Biochemist: Which surface does this nanobody cover on its target, the Rap1a immunity protein domain-containing protein from Pseudomonas?

The target sequence is: MKAWIGAVALAGMASGNAMAVDGNQLLGWCKAALRTTDGMDKGTPTFGTGYCMATVSSVMDIVYGIGDELPQKYRACPPSVGISYAQGIRIVVKYLEDNPKTLQLESTVLTMAALRAAYPCTK

The starting nanobody is: QVQLQESGGGLVQPGGSLRLSCAASGSLSGLYSVGWYRQVPGKERELVATIFRRGRADFADSARGRFTISRGNAKNTVYLQMNNLKPEDTAVYYCWSFRWSINGEETWGQGTQVTVSS

Predicted complex (target, then binder):
């Protein structure tokens, strides 16, 4: 007679609440995205590859695209000849691989850090 | 994909000035890098100047201090002002653009001749 009581409580809390994507997920998804942009996968987009492409391209648009209007701590100084989004993804992958102890941080924070580290401003 | 058309080339004496214009068939207000390359016969094209949006411009060492580049997004036009021209600036000048996209997309104009002759 406690059975009906004990069977319930499972997971009022476990709903898999939406957690921010971290660097571990971003790294895996961006490696997959590079296989698509390099022509190794004909473009069966997955959630992960879509997330990587959207995250990296959006942060690039902000940090590289309008960086001069941002506070100095967010600025980067890319070459004015331009950077493709695929190259931005390569920059992010390299940064994440080189900094494994930061991988618990949020994906957008790490993306910004990677893109800024690749092209720091000298001022 | 935009199409680019140059104008403003011609013959000028050393020390003179010339202004090149590049008209784009569409808006350059998105994430486009634009600029100018030049080619001397028998050599590869070389970068002269680039500009991204309204702020950051880069110049080849040979152009720095003598050339300026500007763009007006609303006008879909890019300008290269060339001052204190020298005979070694003689070349075909190409307008160039780069669209920030998955793999990047370059577009070239057809070129305009600049001749600096004494």
């Amino acid at each position: 007679m406690k059975a009906w009581i004990g069977a319930v409580a499972l997971a009022g809390m476990a709903s898999g609440n939406a957690m921010a994507v971290d660097g571990n997920q971003l790294l895996g998804w961006c490696k997959a995205a590079l296989r698509t942009t390099d022509g190794m996968d004909k473009g069966t987009p997955t959630f992960g590859t879509g997330y990587c492409m959207a995250t990296v391209s959006s942060v690039m648009d902000i940090v590289y695209g309008i960086g001069d209007e941002l506070p100095q701590k967010y600025r980067a100084c890319p070459p004015s000849v331009g950077i493709s989004y695929a190259q931005g993804i390569r920059i992010v992958v390299k940064y994440l691989e080189d900094n494994p102890k930061t991988l618990q941080l949020e994906s957008t924070v790490l993306t910004m850090a990677a893109l800024r580290a690749a092209y720091p401003c000298t001022k | 994909q935009v199409q680019l058309q140059e104008s403003g080339g011609g013959l000028v004496q050393p020390g003179g000035s010339l202004r090149l214009s590049c008209a784009a068939s569409g808006s350059l207000s998105g994430l486009y890098s634009v600029g100018w390359y030049r080619q001397v016969p028998g050599k590869e094209r070389e970068l002269v100047a680039t500009i991204f949006r309204r702020g950051r411009a880069d110049f080849a060492d040979s152009a720095r201090g003598r050339f300026t580049i500007s763009r007006g997004n609303a006008k879909n036009t890019v300008y290269l002002q060339m001052n204190n021209l020298k005979p070694e600036d003689t070349a075909v000048y190409y307008c160039w653009s780069f669209r920030w996209s998955i793999n990047g997309e370059e577009t070239w104009g057809q070129g305009t001749q600049v001749t600096v002759s004494s």

Structural biologist: It covers the target's Ser80 to Ser84 loop and nearby helical residues, including Thr37, Tyr64, Tyr85 and Ala86. Numbering is sequential along each chain, without an antibody scheme. All structures and mutation effects here are predicted, not measured.

Biochemist: What do Trp100Phe, Ile102Leu and Asn103Arg do together in CDR3?

Structural biologist: The predicted effect is positive. Phe100 gives up the target's Met60 but stays against Tyr64, Gly82 and Tyr85. Leu102 keeps its backbone hydrogen bond with target Ala86 and reaches target Met53, while Arg103 bonds to the backbone of target Thr37, which asparagine only grazed. The loop may fit better, though no single mutation can take the credit. This becomes the working design.

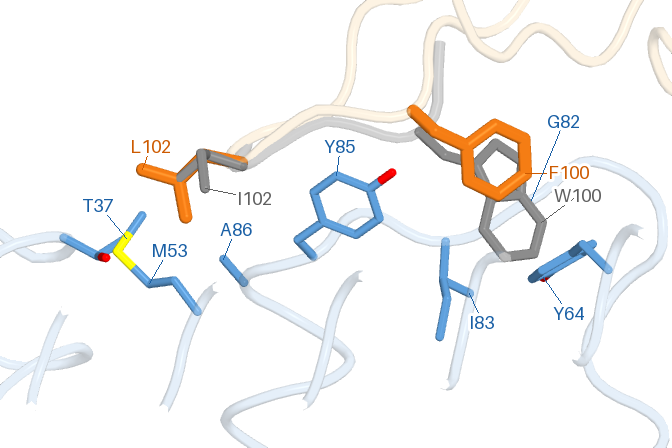
Ile102Leu and Trp100Phe near target Thr37, Met53, Tyr64 and Tyr85, with old side chains gray, new ones orange and target residues blue. The close-ups each come from a single predicted structure, whose polar contacts are dashed; the text counts only contacts that most of the models share.

Biochemist: What about Ser33Arg, Arg56Thr and Gly104Arg, one in each CDR?

Structural biologist: That variant is predicted to bind far more weakly and is dropped. Arg33 keeps the hydrogen bond to target Ser80, and Arg104 adds one to target Gly82. However, the short Thr56 loses arginine's contact with target Asp68 and its bonds to the Val63 and Tyr64 backbone. That loss may contribute, as may the bulk of the new arginines.

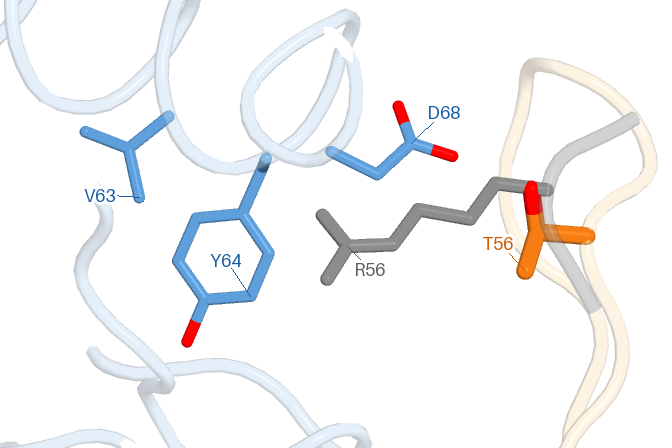
Arg56Thr beside target Val63, Tyr64 and Asp68.

Biochemist: And Arg54Ser in CDR2, with Phe100Leu and Gly104Gln?

Structural biologist: They are expected to hurt badly, so the working design stands. No reliable bound arrangement emerges. Of the replaced residues, only Phe100 has substantial contacts, so losing its ring against the target's Tyr64 and Tyr85 is a plausible cause.

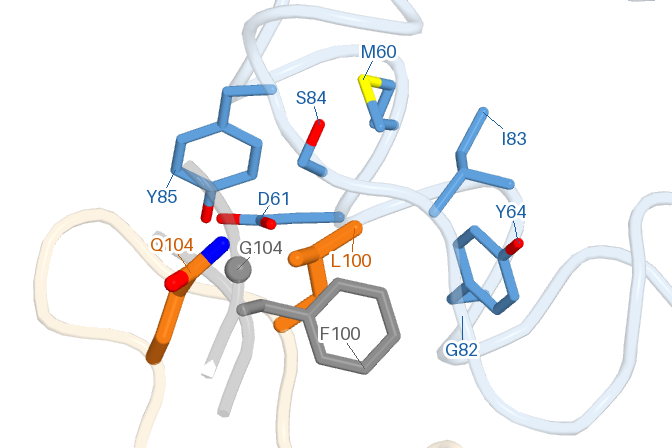
Phe100Leu and Gly104Gln with target Tyr64, Gly82, Ser84 and Tyr85.

Biochemist: How do Arg54Tyr and Asp58Asn fare in CDR2?

Structural biologist: This variant is expected to be a weaker binder and is set aside. Position 54 remains marginal to the interface. Asn58 still touches target Ser80 but loses the hydrogen bond, perhaps because a neutral amide is a poorer acceptor than a carboxylate.

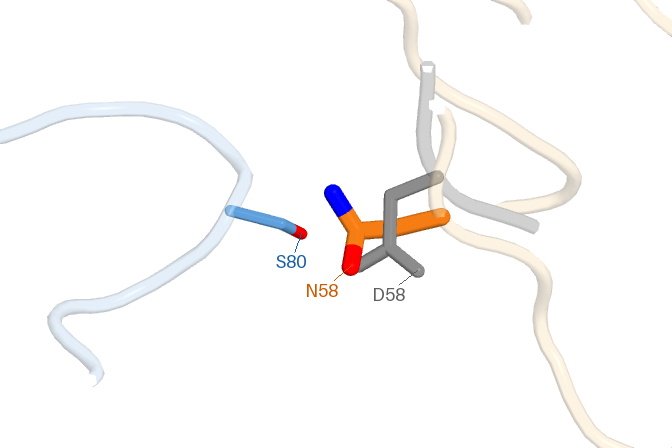
Asp58Asn next to target Ser80.

Biochemist: What if Phe100Trp restores the tryptophan, alongside Ser101Gly?

Structural biologist: The predicted effect is negative, and neither is kept. Trp100 holds only target Tyr64, and the binder's Leu102 loses target Met53. Gly101 preserves the backbone bond with target Tyr85, although its flexibility could loosen the loop.

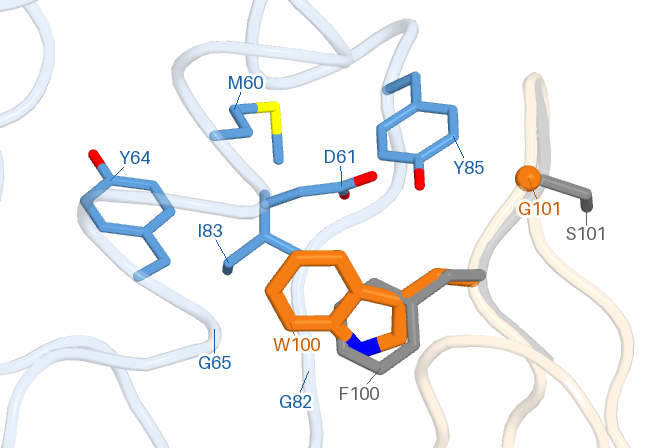
Phe100Trp and Ser101Gly among target Tyr64, Gly82 and Tyr85.

Biochemist: What does Arg54Gly do alone?

Structural biologist: It is predicted to be deleterious, so arginine stays. Arg54 only brushes the target's Gly65 and Ile66, and glycine makes no lasting contact. The binder's Arg56 also loses its bond to the backbone of target Tyr64, suggesting an indirect effect on CDR2.

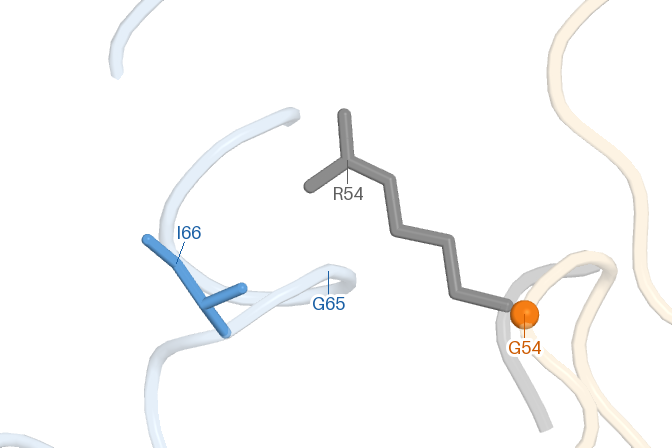
Arg54Gly near target Gly65 and Ile66.

Biochemist: And Ser101Thr with Arg103Gly?

Structural biologist: The pair is expected to hurt and is discarded. Thr101 maintains the backbone bond with target Tyr85, but Gly103 neither rests against target Thr37 nor bonds to it, which seems the likelier cost.

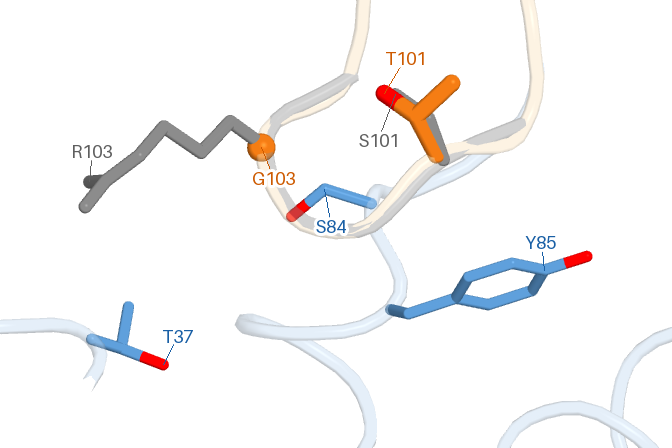
Ser101Thr and Arg103Gly with target Thr37, Ser84 and Tyr85.

Biochemist: What happens with Phe52Thr in CDR2?

Structural biologist: The variant is predicted to bind more tightly and becomes the working design. Phenylalanine lies against target Tyr64 and Gly65, whereas threonine meets Ser80, and the nanobody shifts. Its Tyr32 now bonds to the backbone of target Pro79 and touches Ser80 and Gly82. Some contacts go, including binder Arg56's bond to target Tyr64, but the smaller side chain may let CDR1 settle against the target loop.

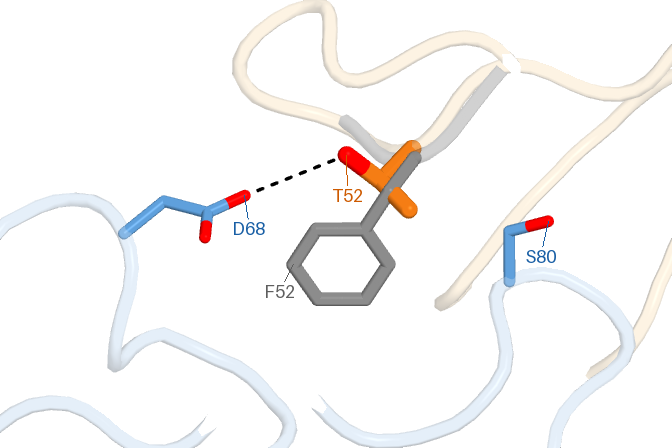
Phe52Thr near target Asp68 and Ser80, with the old binder laid onto the new pose.

Biochemist: How about Trp96Phe, at the base of CDR3?

Structural biologist: It is predicted to be neutral, and Trp96 is retained. Either ring covers target Val81, while the binder's Ser33 moves its hydrogen bond from the target's Ser80 backbone to that of Val81. A smaller aromatic apparently suffices for this hydrophobic contact.

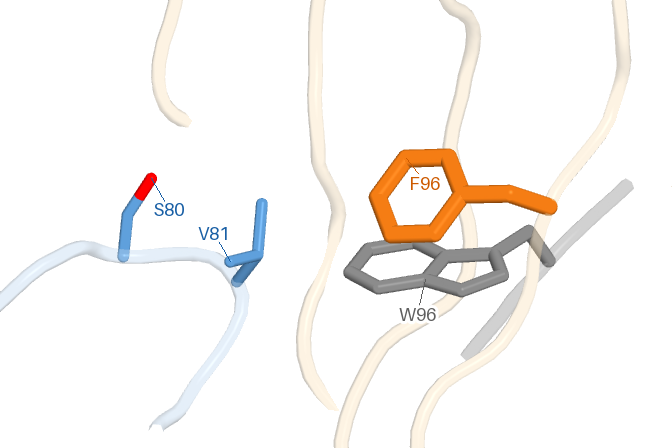
Trp96Phe beside target Ser80 and Val81.

Biochemist: What of Arg53Met in CDR2, with Phe100Ile?

Structural biologist: Weaker binding is predicted, so both are left out. The binder's Met53 finds no stable partner, though arginine contributes little contact in this pose anyway. Ile100 keeps the target's Tyr64 and Tyr85 but loses Met60, and binder Tyr32 loses contacts with the target loop. A branched side chain may match those tyrosines less well than a flat phenyl ring.

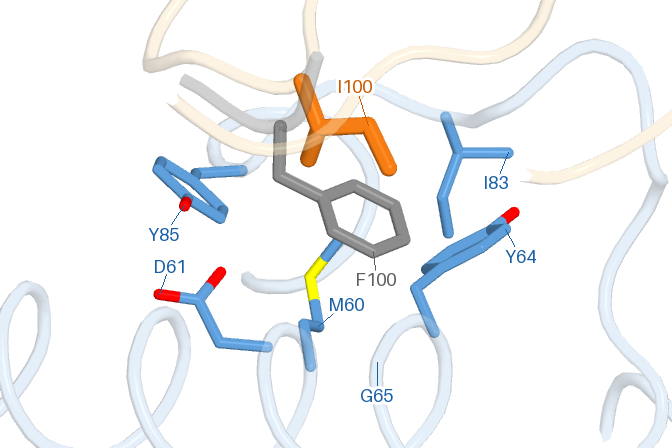
Phe100Ile among target Met60, Tyr64 and Tyr85.

Biochemist: And Tyr32Arg, Asp58Met and Phe98Leu together?

Structural biologist: The predicted effect is strongly negative, and none carries forward. The complex is too uncertain to read new contacts from. The original residues all engage the target loop: Tyr32 around Pro79, Asp58 at Ser80, and Phe98 at Gly82 and Ile83. Replacing them together probably undermines that grip.

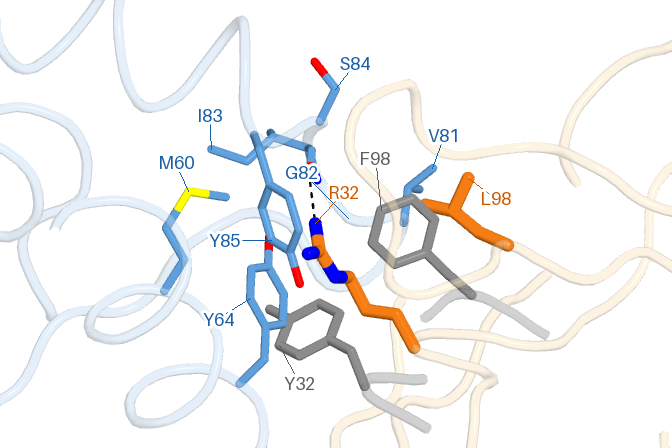
Tyr32Arg and Phe98Leu with target Tyr64, Gly82 and Ile83.

Biochemist: What does Arg56Leu do?

Structural biologist: It is expected to hurt, so Arg56 remains. Leucine touches target Asp68 but loses arginine's hydrogen bond to the backbone of target Pro78, and binder Tyr32 sheds loop contacts. A nonpolar side chain is probably a poor partner for these oxygen-bearing groups.

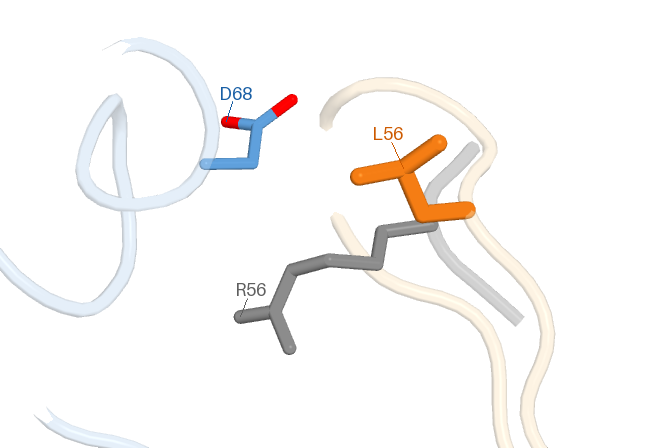
Arg56Leu near target Asp68, with the old binder laid onto the new pose.

Biochemist: Suppose Asp58Asn comes with Ser101Asn?

Structural biologist: That is expected to be a much weaker binder and is not adopted. Asn101 keeps the backbone bond with target Tyr85. Asn58 again loses its hydrogen bond to target Ser80, which also parts from binder Tyr32 and Thr52. The repetition implicates Asp58Asn, although it never appears alone.

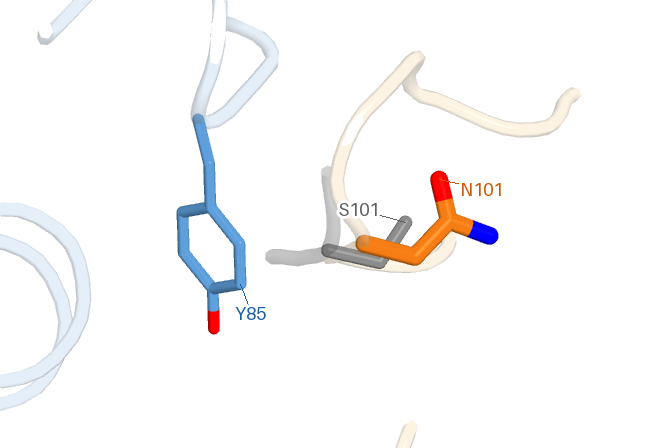
Ser101Asn beside target Tyr85.

Biochemist: What about Arg54Leu and Ser101Phe?

Structural biologist: They are predicted to be highly deleterious and are dropped. In the shifted working design, Arg54 forms a salt bridge with target Glu69, which leucine cannot make, and Phe101 might crowd the backbone pairing with target Tyr85. Without a dependable pose, both explanations are tentative.

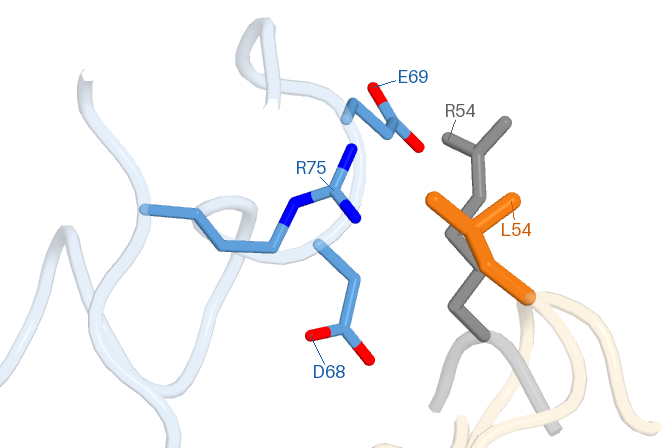
Arg54Leu with target Asp68, Glu69 and Arg75.

Biochemist: And Ser33Asn combined with Arg54Gly?

Structural biologist: The combination is predicted to be beneficial, and both enter the working design. Asn33 keeps the bond to target Ser80 and adds contact with Val81. Gly54 trades the salt bridge for a backbone-to-backbone bond with target Tyr64. Binder Tyr32 loses loop contacts, but Thr52 and Arg53 reach the target's Tyr64 and Asp61, respectively. Since Arg54Gly alone is unfavorable in the earlier design, glycine may suit only this setting, with Thr52 or Asn33, or Asn33 may supply the gain.

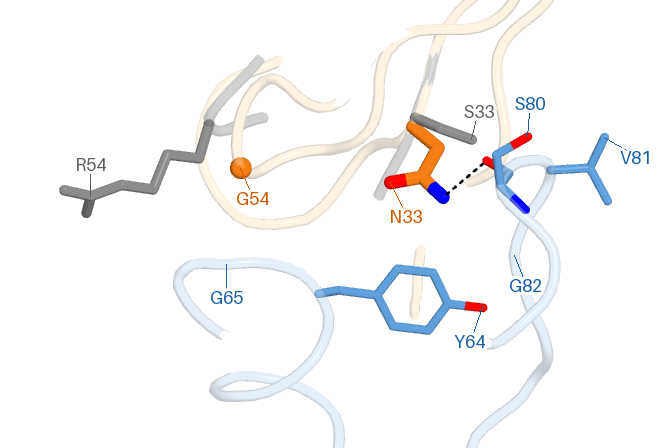
Arg54Gly and Ser33Asn near target Tyr64, Ser80 and Val81, with the old binder laid onto the new pose.

Biochemist: How do Asn33Trp and Trp96Leu fare?

Structural biologist: Binding is predicted to be far weaker, so neither stays. The nanobody cannot be placed with confidence. Both original residues touch target Val81, so tryptophan may overfill one position while leucine covers too little at the other.

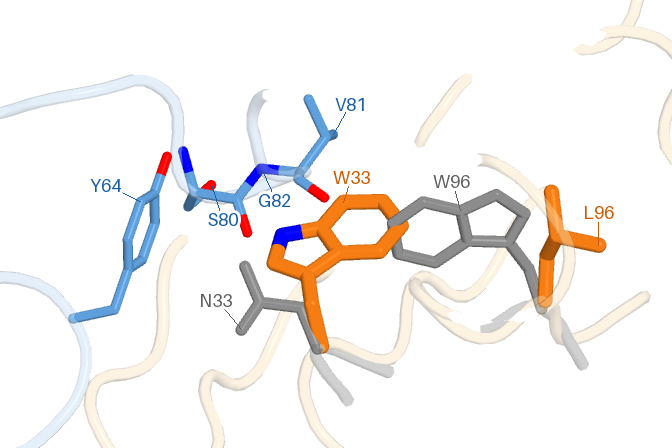
Asn33Trp and Trp96Leu near target Ser80 and Val81, with the variant laid onto the earlier design's pose.

Biochemist: What about Asn33Met, Gly54Asn and Arg103Tyr?

Structural biologist: They are expected to hurt greatly, leaving the working design unchanged. Met33 touches target Ser80 without the hydrogen bond, and Asn54 bonds to target Gly65 instead of Tyr64. Binder Thr50 and Thr52 lose the target's Ser80 and Tyr64, respectively. Tyr103 preserves the contacts with target Thr37, so the trouble more likely lies in CDR1 and CDR2.

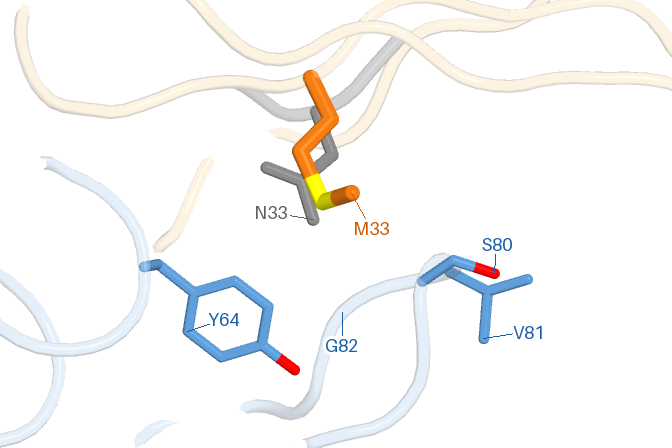
Asn33Met among target Tyr64, Ser80 and Val81.

Biochemist: And Arg53His with Arg103His?

Structural biologist: The predicted effect is neutral, and the arginines are kept. His53 loses a salt bridge with target Asp61, and His103 loses the bond to target Thr37. Binder Leu31 picks up Asp61, but the contacts do not clearly explain the tolerance.

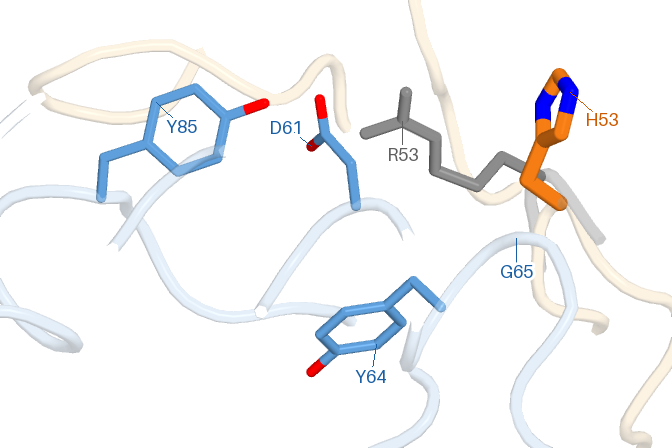
Arg53His near target Asp61, Tyr64 and Gly65.

Biochemist: Which design comes out best overall?

Structural biologist: The one carrying Ser33Asn, Phe52Thr, Arg54Gly, Trp100Phe, Ile102Leu and Asn103Arg, which is predicted to bind much more tightly than the start.

Its sequence is: QVQLQESGGGLVQPGGSLRLSCAASGSLSGLYNVGWYRQVPGKERELVATITRGGRADFADSARGRFTISRGNAKNTVYLQMNNLKPEDTAVYYCWSFRFSLRGEETWGQGTQVTVSS

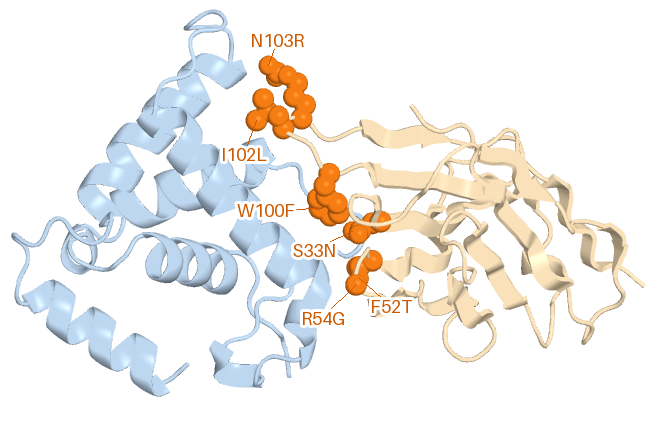
The whole final complex, with the target pale blue, the binder pale orange and side chains that differ from the start as orange spheres.

Biochemist: So what does this target want from a binder?

Structural biologist: The predictions favor compact polar residues around target Ser80, supplied by Asn33, Thr50 and Thr52, and hydrophobic cover for target Val81 to Ile83 from Leu47, Phe98 and an aromatic at 96. In CDR3, they favor Phe100 against the target's Tyr64 and Tyr85, Leu102 against its Met53, and backbone pairing from positions 101 and 102 to its Tyr85 and Ala86. In CDR2, they favor Arg56 near target Asp68 and retaining Asp58, while glycine at 54 depends on context. Histidines are tolerated at binder positions 53 and 103.

They disfavor leucine at 56 and the larger phenylalanine at 52. Judging only from combined mutations, they also argue against bulky residues at 33, aliphatic ones at 100 and replacing the binder's Ser101.